Antibody variants against a Notoacmeibacter DUF192 protein

An antibody at this site on the DUF192 domain-containing protein from Notoacmeibacter has to cover nonpolar surface while accommodating the charges beside it. The site combines a proline-rich N-terminal stretch, a short helix of mostly small, nonpolar residues, and loops in which aromatic rings lie next to arginines. All structures and binding effects described here are computed, and none has been measured.

Target sequence: MPAPGEPMILSTDPVPLTVEGRDDIAIMVEIATTPVETAAGLMFRKQMDNDHGMLFAFDRESRRSFWMRNTVMPLDIIFVRADGKVDSIRRGKPLDETPLRSDGKVRYVLELKAGQADAFGIEDGVVLRHPVIGG

Starting Fv: VH: QVQLVQSGAEVKKPGASVKVSCKASGYNITEYALNWMRQAPGQGLEWMGWINEFKDDIKYADKFQGRVTFTLDTSISTAYMELSRLRSDDTAVYYCARLEIEYLFFYYWGQGTLVTVSS VL: DVVMTQSPLSLPVTLGQPASISCRSSQSLVYVSGLTYLHWYLQKPGQSPQLLIYKVSNRVSGVPDRFSGSGSGTDFTLKISRVEAEDVGVYYCMQIYGNAMTFGQGTKLEIK

This is the structural model for those sequences.
């Protein structure tokens, strides 16, 4: 069998992701859009800064499932509608393949270290902003 | 243990559609993205796109956008690729292959399905 | 799309002699971490492609050590130190960096 997987580390986008109404918050994001980037995600990633995340962008709104397969960092998984409004948030437990499902149709997913959604005041209905969102 | 078994060869006329099946065994078909490639006679391999049922993420290569549809029937562990408005240059062997997400390569391939488009 | 260009496209080789296949990408395939997902496949006559080398230089289990891969950035090479009859087929490089996964045109290796 091939060697074990290694984390895929993407370039950090120069524009931070922000929270509407909270000008004090800037989240640095890696943006996953290609087939392999969205499949790999944060798998095998052992650490990440508290103000850092991964923003997944899909071609259409849909009900979506995510999981913690091969993912060793605990995560907040934030499902985001096409208009940037947070649909739902799930806590991902390391290596837990139980499906984590959005409540409604979403076009983006933001993954942060566990606890950071709360620290940034991100909850259902909050609007996230980034040039990728809404594009 | 992992196997991908494809439907048999097909002969089609221009303008028709073809639907190739890929039956998975040895794993849960929803847990890995299934990719489709094709290979025209005497030519190289060409990626057509993928379906990731778990994340509800389907991507089609630009060349095939609007003509190809990927679906799954999870009850029989079978993936389908349907290509419409066939042309003679769609004559090819079509392959399914599983993306090994831990390593980001294709290790398990179907045996291929020859689709011939002729008048 | 990332274009992968292989050279040569046809490679007749005497049994026991070395062979070398070049693959060049239209853009760098390096992620920030230094990882490069450039893979090599062999398609033997009448068969589906089989993986030989992954991430530039790692041999798949069961692949003979006469196969080696190297390269970085945009230039990659597959070498066979001593060609054997079972090595006949078409070799493809493949990349996954872009929005579409793309293959080189293929290099047909034959025994002359």
């Amino acid at each position: 069998m091939p060697a074990p997987g290694e984390p895929m580390i993407l370039s950090t986008d120069p524009v931070p992701l922000t929270v509407e109404g909270r000008d004090d918050i800037a989240i640095m994001v890696e943006i996953a859009t290609t087939p392999v980037e969205t499949a790999a995600g944060l798998m095998f990633r052992k650490q990440m800064d508290n103000d850092h995340g991964m923003l997944f962008a899909f071609d259409r709104e849909s009900r979506r499932s995510f999981w913690m397969r091969n993912t060793v960092m605990p995560l907040d998984i934030i499902f985001v509608r096409a208009d940037g409004k947070v649909d739902s948030i799930r806590r991902g437990k390391p290596l837990d393949e139980t499906p984590l499902r959005s409540d409604g149709k979403v076009r983006y997913v933001l993954e942060l270290k566990a606890g950071q959604a709360d620290a940034f005041g991100i909850e259902d209905g909050v609007v996230l902003r980034h040039p990728v969102i809404g594009g | 243990q992992v196997q991908l078994v494809q439907s048999g060869a097909e002969v089609k006329k221009p303008g028709a559609s073809v639907k190739v099946s890929c039956k998975a065994s040895g794993y849960n078909i929803t847990e890995y993205a299934l990719n489709w490639m094709r290979q025209a006679p005497g030519q190289g391999l060409e990626w057509m796109g993928w379906i990731n049922e778990f994340k509800d993420d389907i991507k089609y290569a630009d060349k095939f956008q609007g003509r190809v549809t990927f679906t799954l029937d999870t009850s029989i562990s079978t993936a389908y690729m349907e290509l419409s408005r066939l042309r003679s240059d769609d004559t090819a062997v079509y392959y399914c292959a599983r993306l090994e997400i831990e390593y980001l390569f294709f290790y398990y391939w179907g045996q291929g399905t020859l689709v011939t488009v002729s008048s | 799309d990332v274009v992968m260009t292989q050279s040569p496209l046809s490679l007749p080789v005497t049994l026991g002699q070395p062979a070398s296949i070049s693959c060049r990408s239209s853009q760098s395939l390096v992620y920030v971490s230094g990882l490069t997902y450039l893979h090599w496949y062999l398609q033997k006559p009448g068969q589906s492609p089989q993986l030989l080398i992954y991430k530039v230089s790692n041999r798949v289990s069961g692949v003979p050590d006469r196969f080696s891969g190297s390269g970085s950035g945009t230039d990659f090479t597959l070498k066979i130190s001593r060609v054997e009859a079972e090595d006949v087929g078409v070799y493809y490089c493949m990349q996954i960096y872009g929005n579409a996964m793309t293959f080189g045109q293929g290099t047909k290796l034959e025994i002359k």

Numbering runs sequentially along each chain and follows no antibody scheme. Antibody residues are marked heavy or light. At the start, the heavy chain covers the target's loops and much of the helix, while the light chain mainly follows the N-terminal stretch. Each variant is made from and compared with the current lead, initially the starting Fv.

Heavy Y32D is predicted to strengthen binding and becomes the current lead. The tyrosine in CDR-H1 only grazes target R69, whereas the aspartate forms a salt bridge with it. Heavy E102 also pairs with that arginine, although heavy E31 loses its backbone hydrogen bond to it. Closer engagement of target R69 plausibly accounts for the gain.

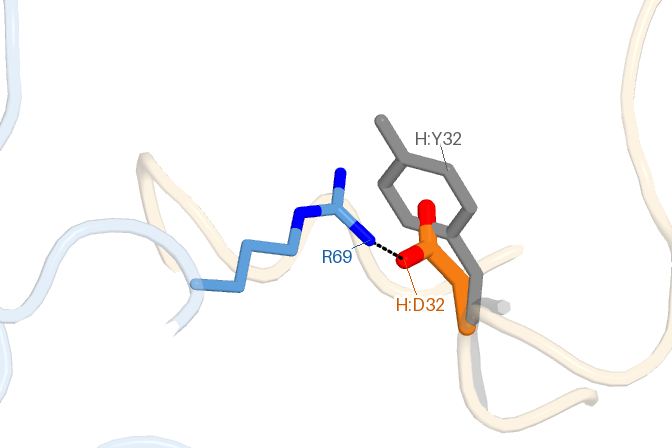
Heavy Y32D beside target R69, with the old side chain in gray, the new one in orange and the target in blue. Throughout, dashed lines are the polar contacts of just the one model drawn; the text counts only contacts that most of the models share.

Heavy F54I with light Y54R is predicted to be neutral, so the current lead stays. In CDR-H2, the phenylalanine lies against target S65, F66, W67 and P99. Isoleucine keeps target S65 and W67 and adds a hydrogen bond between its backbone and that of the serine. In the light framework, arginine hardly reaches target P2, where tyrosine rested. New backbone hydrogen bonds may offset the lost packing.

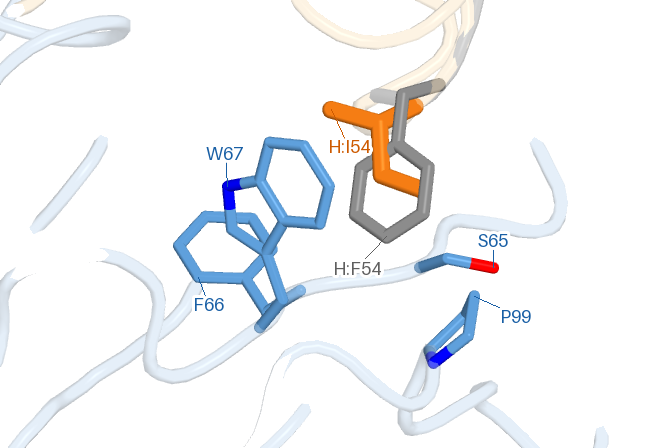
Heavy F54I with target S65, F66, W67 and P99.

Computed binding goes up with heavy K55P/L104F, and both substitutions carry forward. Proline in CDR-H2 trades the lysine's hydrogen bonds to target T38 and R64 for packing on target T38 and F58, while neighboring heavy D56 loses its salt bridge to target R60. In CDR-H3, leucine meets only target V36, but phenylalanine extends along the helix to target A39 and A40. Small alanines leave room for a flat ring, a plausible source of the gain, though the two substitutions are not separated.

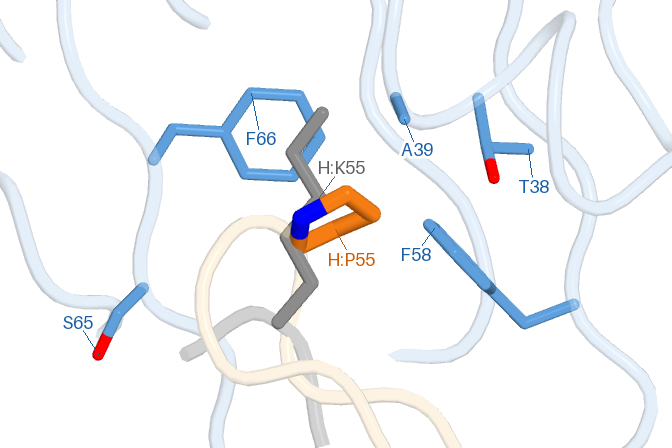
Heavy K55P with target T38, A39, F58, S65 and F66.

Heavy P55L leaves computed binding about level and is not kept. Leucine retains target T38 and F66, gives up target F58 and restores the backbone hydrogen bond to target R64. Heavy D56 regains its bonds to target R60 and S62. This loop appears able to exchange packing for polar contacts at little net cost.

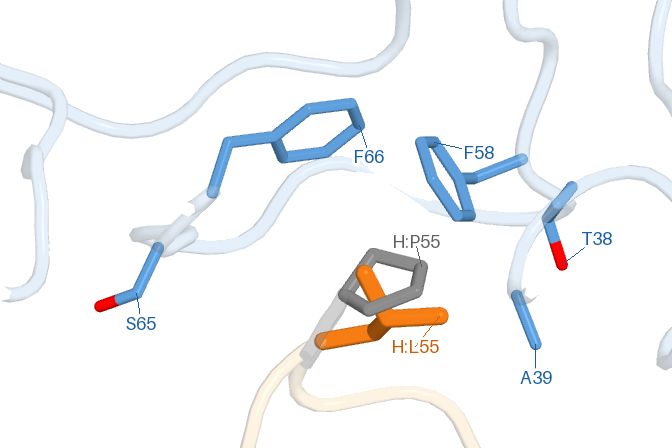
Heavy P55L with target T38, A39, F58, S65 and F66.

Heavy F54V/E102L with light S33I/L35F is predicted to be strongly deleterious and is dropped. Valine no longer reaches target P99. Leucine in CDR-H3 keeps target F44 but cannot make the glutamate's hydrogen bond to target N70. The new CDR-L1 residues still touch target I9 and E6, yet light K55 loses its salt bridge to the latter. Lost polar pairing and reduced packing may both contribute.

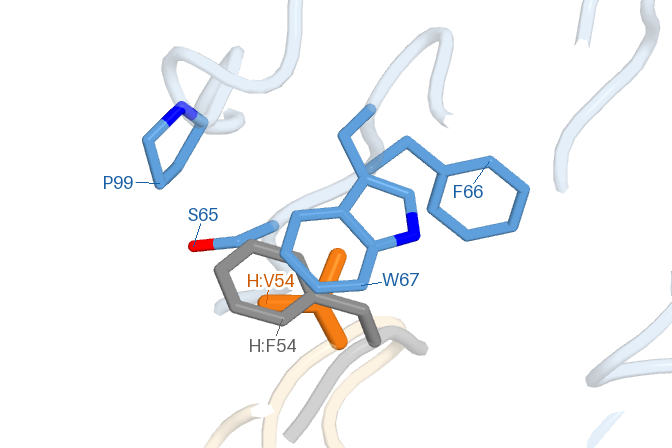
Heavy F54V with target S65, F66, W67 and P99.

The predicted effect of light Y54A is neutral, and the current lead is unchanged. Alanine at this framework position still touches target P2 but lacks the hydroxyl that bonds to the backbone of target A3. Light N58, R59 and S61 pick up contacts with target M1 and P2, suggesting that the N terminus can settle differently and compensate for the missing ring.

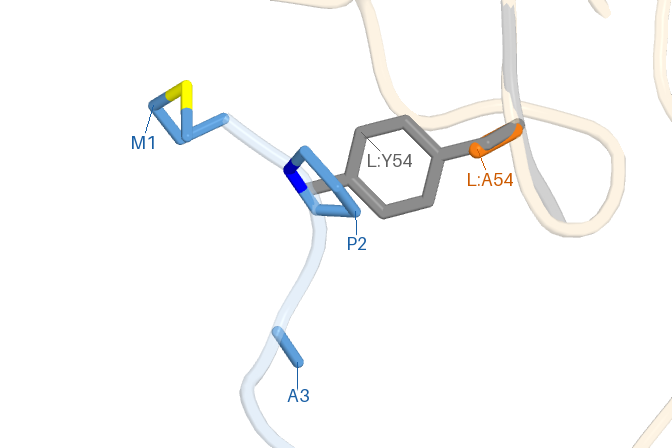
Light Y54A with target M1, P2 and A3.

With heavy T30S/E53D/F54T and light L35I, computed binding goes down sharply, and none is retained. Heavy T54 holds target F66 and W67 but loses S65 and P99, and adjacent heavy P55 comes away from target T38 and F58. Heavy positions 30 and 53 have only marginal contacts beforehand, and light I35 still meets target E6. Looser CDR-H2 packing is a likely explanation, although no single substitution can be blamed.

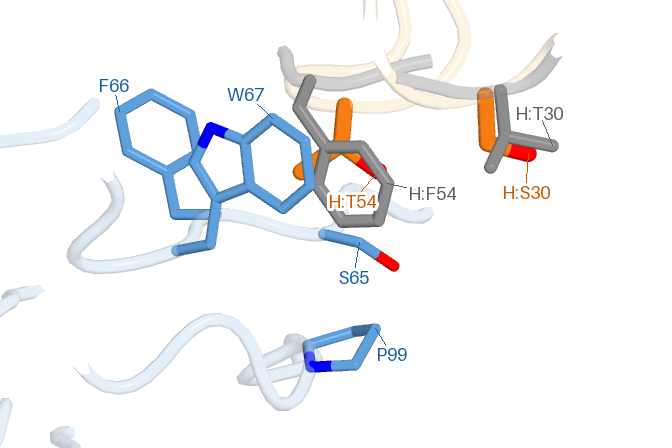
Heavy F54T/T30S with target S65, F66, W67 and P99.

Heavy F54L with light V32S is predicted to weaken binding and is set aside. Leucine touches the same target residues as phenylalanine. Serine in CDR-L1 preserves the valine's backbone hydrogen bond and packing with target I9, but loses target L10 and S11. The cost could come from less nonpolar cover on that stretch, from a poorer fit of leucine against the target's rings, or from both.

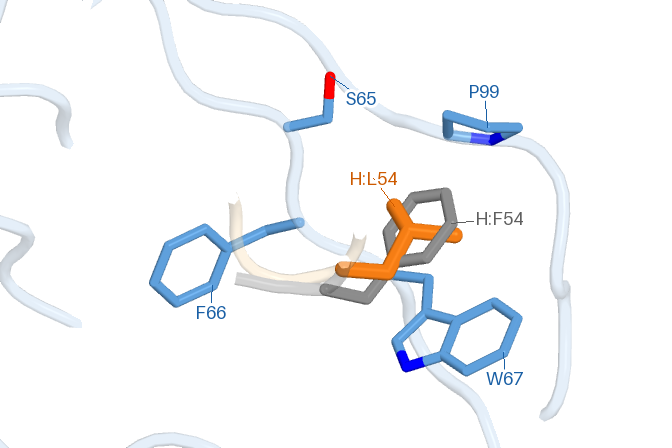
Heavy F54L with target S65, F66, W67 and P99.

Heavy D32Y is predicted to be beneficial and enters the current lead. The restored tyrosine replaces the salt bridge with a hydrogen bond and packing against target R69, a much closer engagement than it has in the starting Fv. An aromatic ring can lie along an arginine while its hydroxyl supplies a polar contact. The opposite substitution was favored before heavy K55P/L104F arrived, so the preference may depend on the surrounding loops; the contacts do not show how.

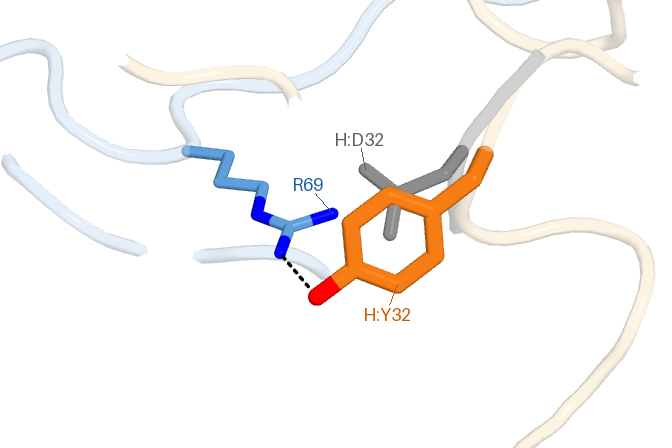
Heavy D32Y with target R69.

Heavy N52D/E53P/P55K with light I96L raises computed binding, and the whole set carries forward. Heavy position 52 has no stable target contact in either form, and heavy P53 gives up a salt bridge to target R101. Heavy K55 keeps target F58 and F66 and makes a backbone hydrogen bond to target R64. In CDR-L3, leucine meets target V36 as isoleucine does. Salt bridges form from heavy E31 to target R69 and from heavy D56 to target R60, so the set may position the acidic side chains better. Individual contributions are unresolved.

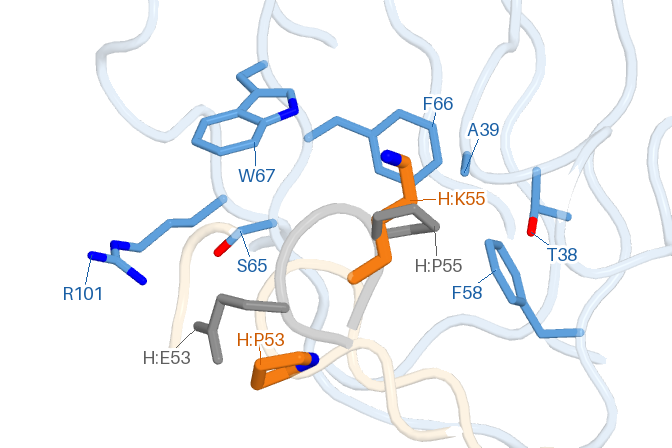
Heavy P55K/E53P with target T38, A39, F58, S65, F66, W67 and R101.

Computed binding goes down with heavy F54S, which is not kept. Serine touches only target W67, losing the phenylalanine's contacts with target S65, F66 and P99. As a lone substitution, it ties the loss to this position. A small polar side chain probably cannot cover such a broad, largely nonpolar patch.

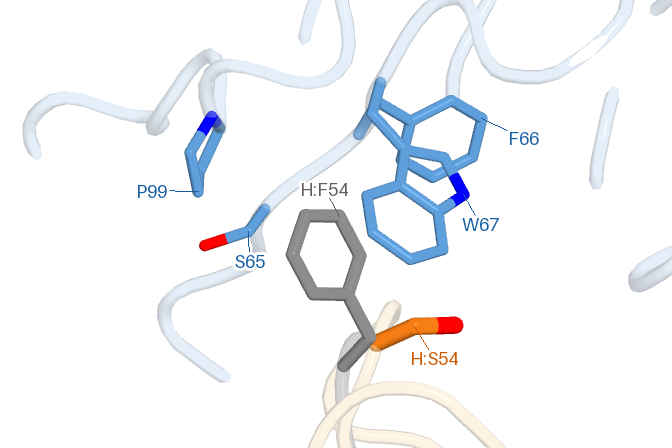
Heavy F54S with target S65, F66, W67 and P99.

Heavy E31D/D52G/E102P with light L35N is predicted to weaken binding greatly and is discarded. In the current lead, heavy E31 engages target W67 and R69, heavy E102 rests on target F44, and light L35 covers target E6 and M8. The variant cannot be placed reliably on the target, so its contacts are unknown. Glycine and proline could disturb the shapes of CDR-H2 and CDR-H3, but that is conjecture.

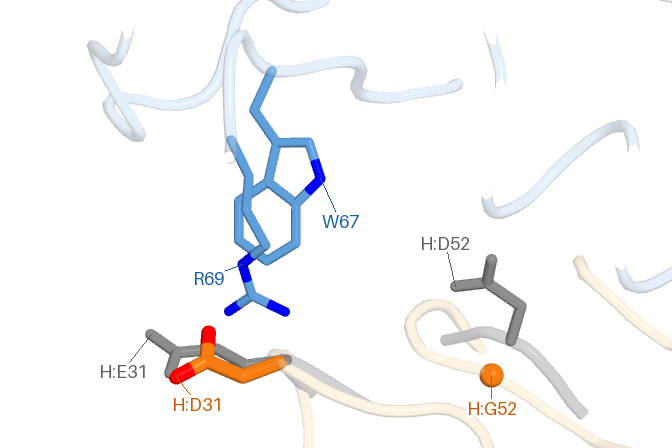
Heavy E31D/D52G, with the variant overlaid on the current lead's pose, beside target W67 and R69.

Heavy F104W with light L35F is predicted to be deleterious, leaving the current lead in place. Tryptophan keeps the phenylalanine's helix contacts and also reaches target M43, but light Y37 loses target V36. Light F35 retains target E6 and loses M8. The larger rings may crowd their neighbors, though either substitution could be responsible.

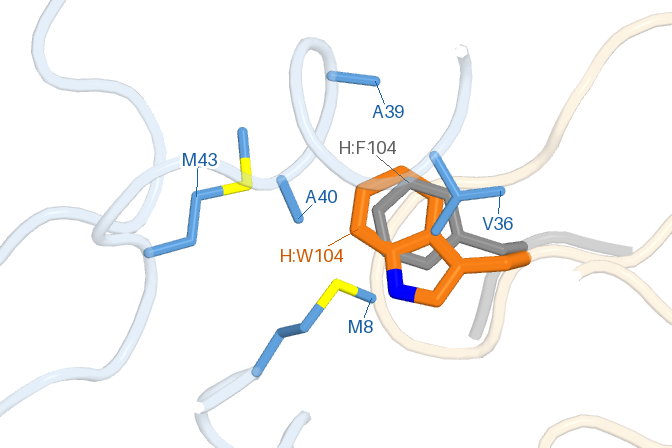
Heavy F104W with target M8, V36, A39, A40 and M43.

Heavy E31D/K55P brings a large fall in computed binding and is not adopted. The shorter aspartate in CDR-H1 keeps its bonds to target R69 but no longer lies against target W67. Proline preserves the lysine's contacts, while heavy D56 loses a backbone hydrogen bond to target R60 and heavy K59 leaves target T34. Since heavy K55P appears in an earlier favorable variant, the cost may lie in the shortened acid or in adding a proline near heavy P53. These modest contact changes do not fully explain the size of the fall.

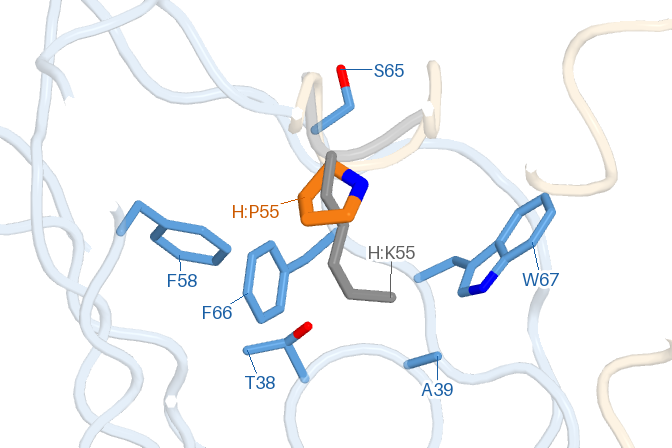
Heavy K55P with target T38, A39, F58, S65, F66 and W67.

Heavy D57M is predicted to be neutral, and aspartate stays. Methionine keeps this CDR-H2 position against target F58 and adds target T38. Meanwhile heavy K55 exchanges target F58 for a hydrogen bond to the backbone of target T38, and heavy K59 loses target T33 and T34. The gains and losses appear to cancel.

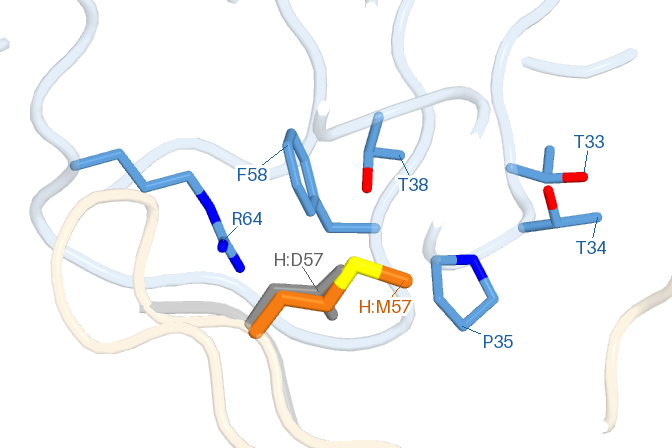
Heavy D57M with target T33, T34, P35, T38, F58 and R64.

For heavy F54K with light N99F, computed binding goes down, and neither is kept. Lysine makes a backbone hydrogen bond with target S65 and still touches W67, but leaves target F66 and P99. The CDR-L3 phenylalanine settles on target T34, which asparagine only brushes, and heavy E31 loses its salt bridge to target R69. A charged side chain probably suits the aromatic patch poorly, although the light substitution may share the cost.

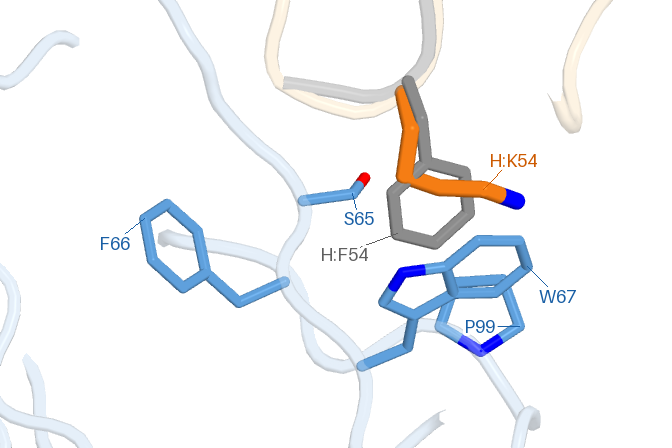
Heavy F54K with target S65, F66, W67 and P99.

The best design in the series differs from the start by heavy N52D/E53P/L104F and light I96L, with heavy Y32 and K55 back at their starting identities. It is predicted to bind far more strongly than the starting Fv, and its interface is modelled with confidence.

Final Fv: VH: QVQLVQSGAEVKKPGASVKVSCKASGYNITEYALNWMRQAPGQGLEWMGWIDPFKDDIKYADKFQGRVTFTLDTSISTAYMELSRLRSDDTAVYYCARLEIEYFFFYYWGQGTLVTVSS VL: DVVMTQSPLSLPVTLGQPASISCRSSQSLVYVSGLTYLHWYLQKPGQSPQLLIYKVSNRVSGVPDRFSGSGSGTDFTLKISRVEAEDVGVYYCMQLYGNAMTFGQGTKLEIK

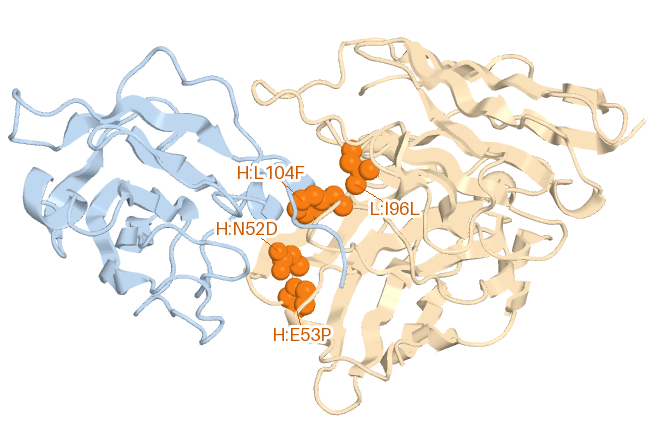
The whole final complex, with the target in pale blue, the antibody in pale orange and side chains that differ from the start as orange spheres.

The predictions favor broad hydrophobic side chains on the target's aromatic loop and helix. Heavy F54 covers target S65, F66, W67 and P99. Serine there weakens computed binding, and among the combined variants only the one with isoleucine holds level. Over target V36, A39 and A40, heavy F104 belongs to a favorable variant and the bulkier tryptophan to an unfavorable one. Heavy W47 and W50 and light L96 also cover the helix, while heavy Y103 and light Y31, V32 and L35 line the N-terminal stretch, though none of these is tested alone.

Around that packing, the favored designs give the target's charges partners: heavy E31, long enough to reach both target W67 and R69, heavy D56 at target R60, and light K55 at target E6. Preferences at heavy 32 and 55 appear to depend on context, and heavy 57 and light 54 tolerate the substitutions tried. The predictions argue against small polar or charged residues at heavy 54 and, on the weaker evidence of combined variants, against shortening heavy E31, making light V32 polar, or replacing heavy E102 or light L35.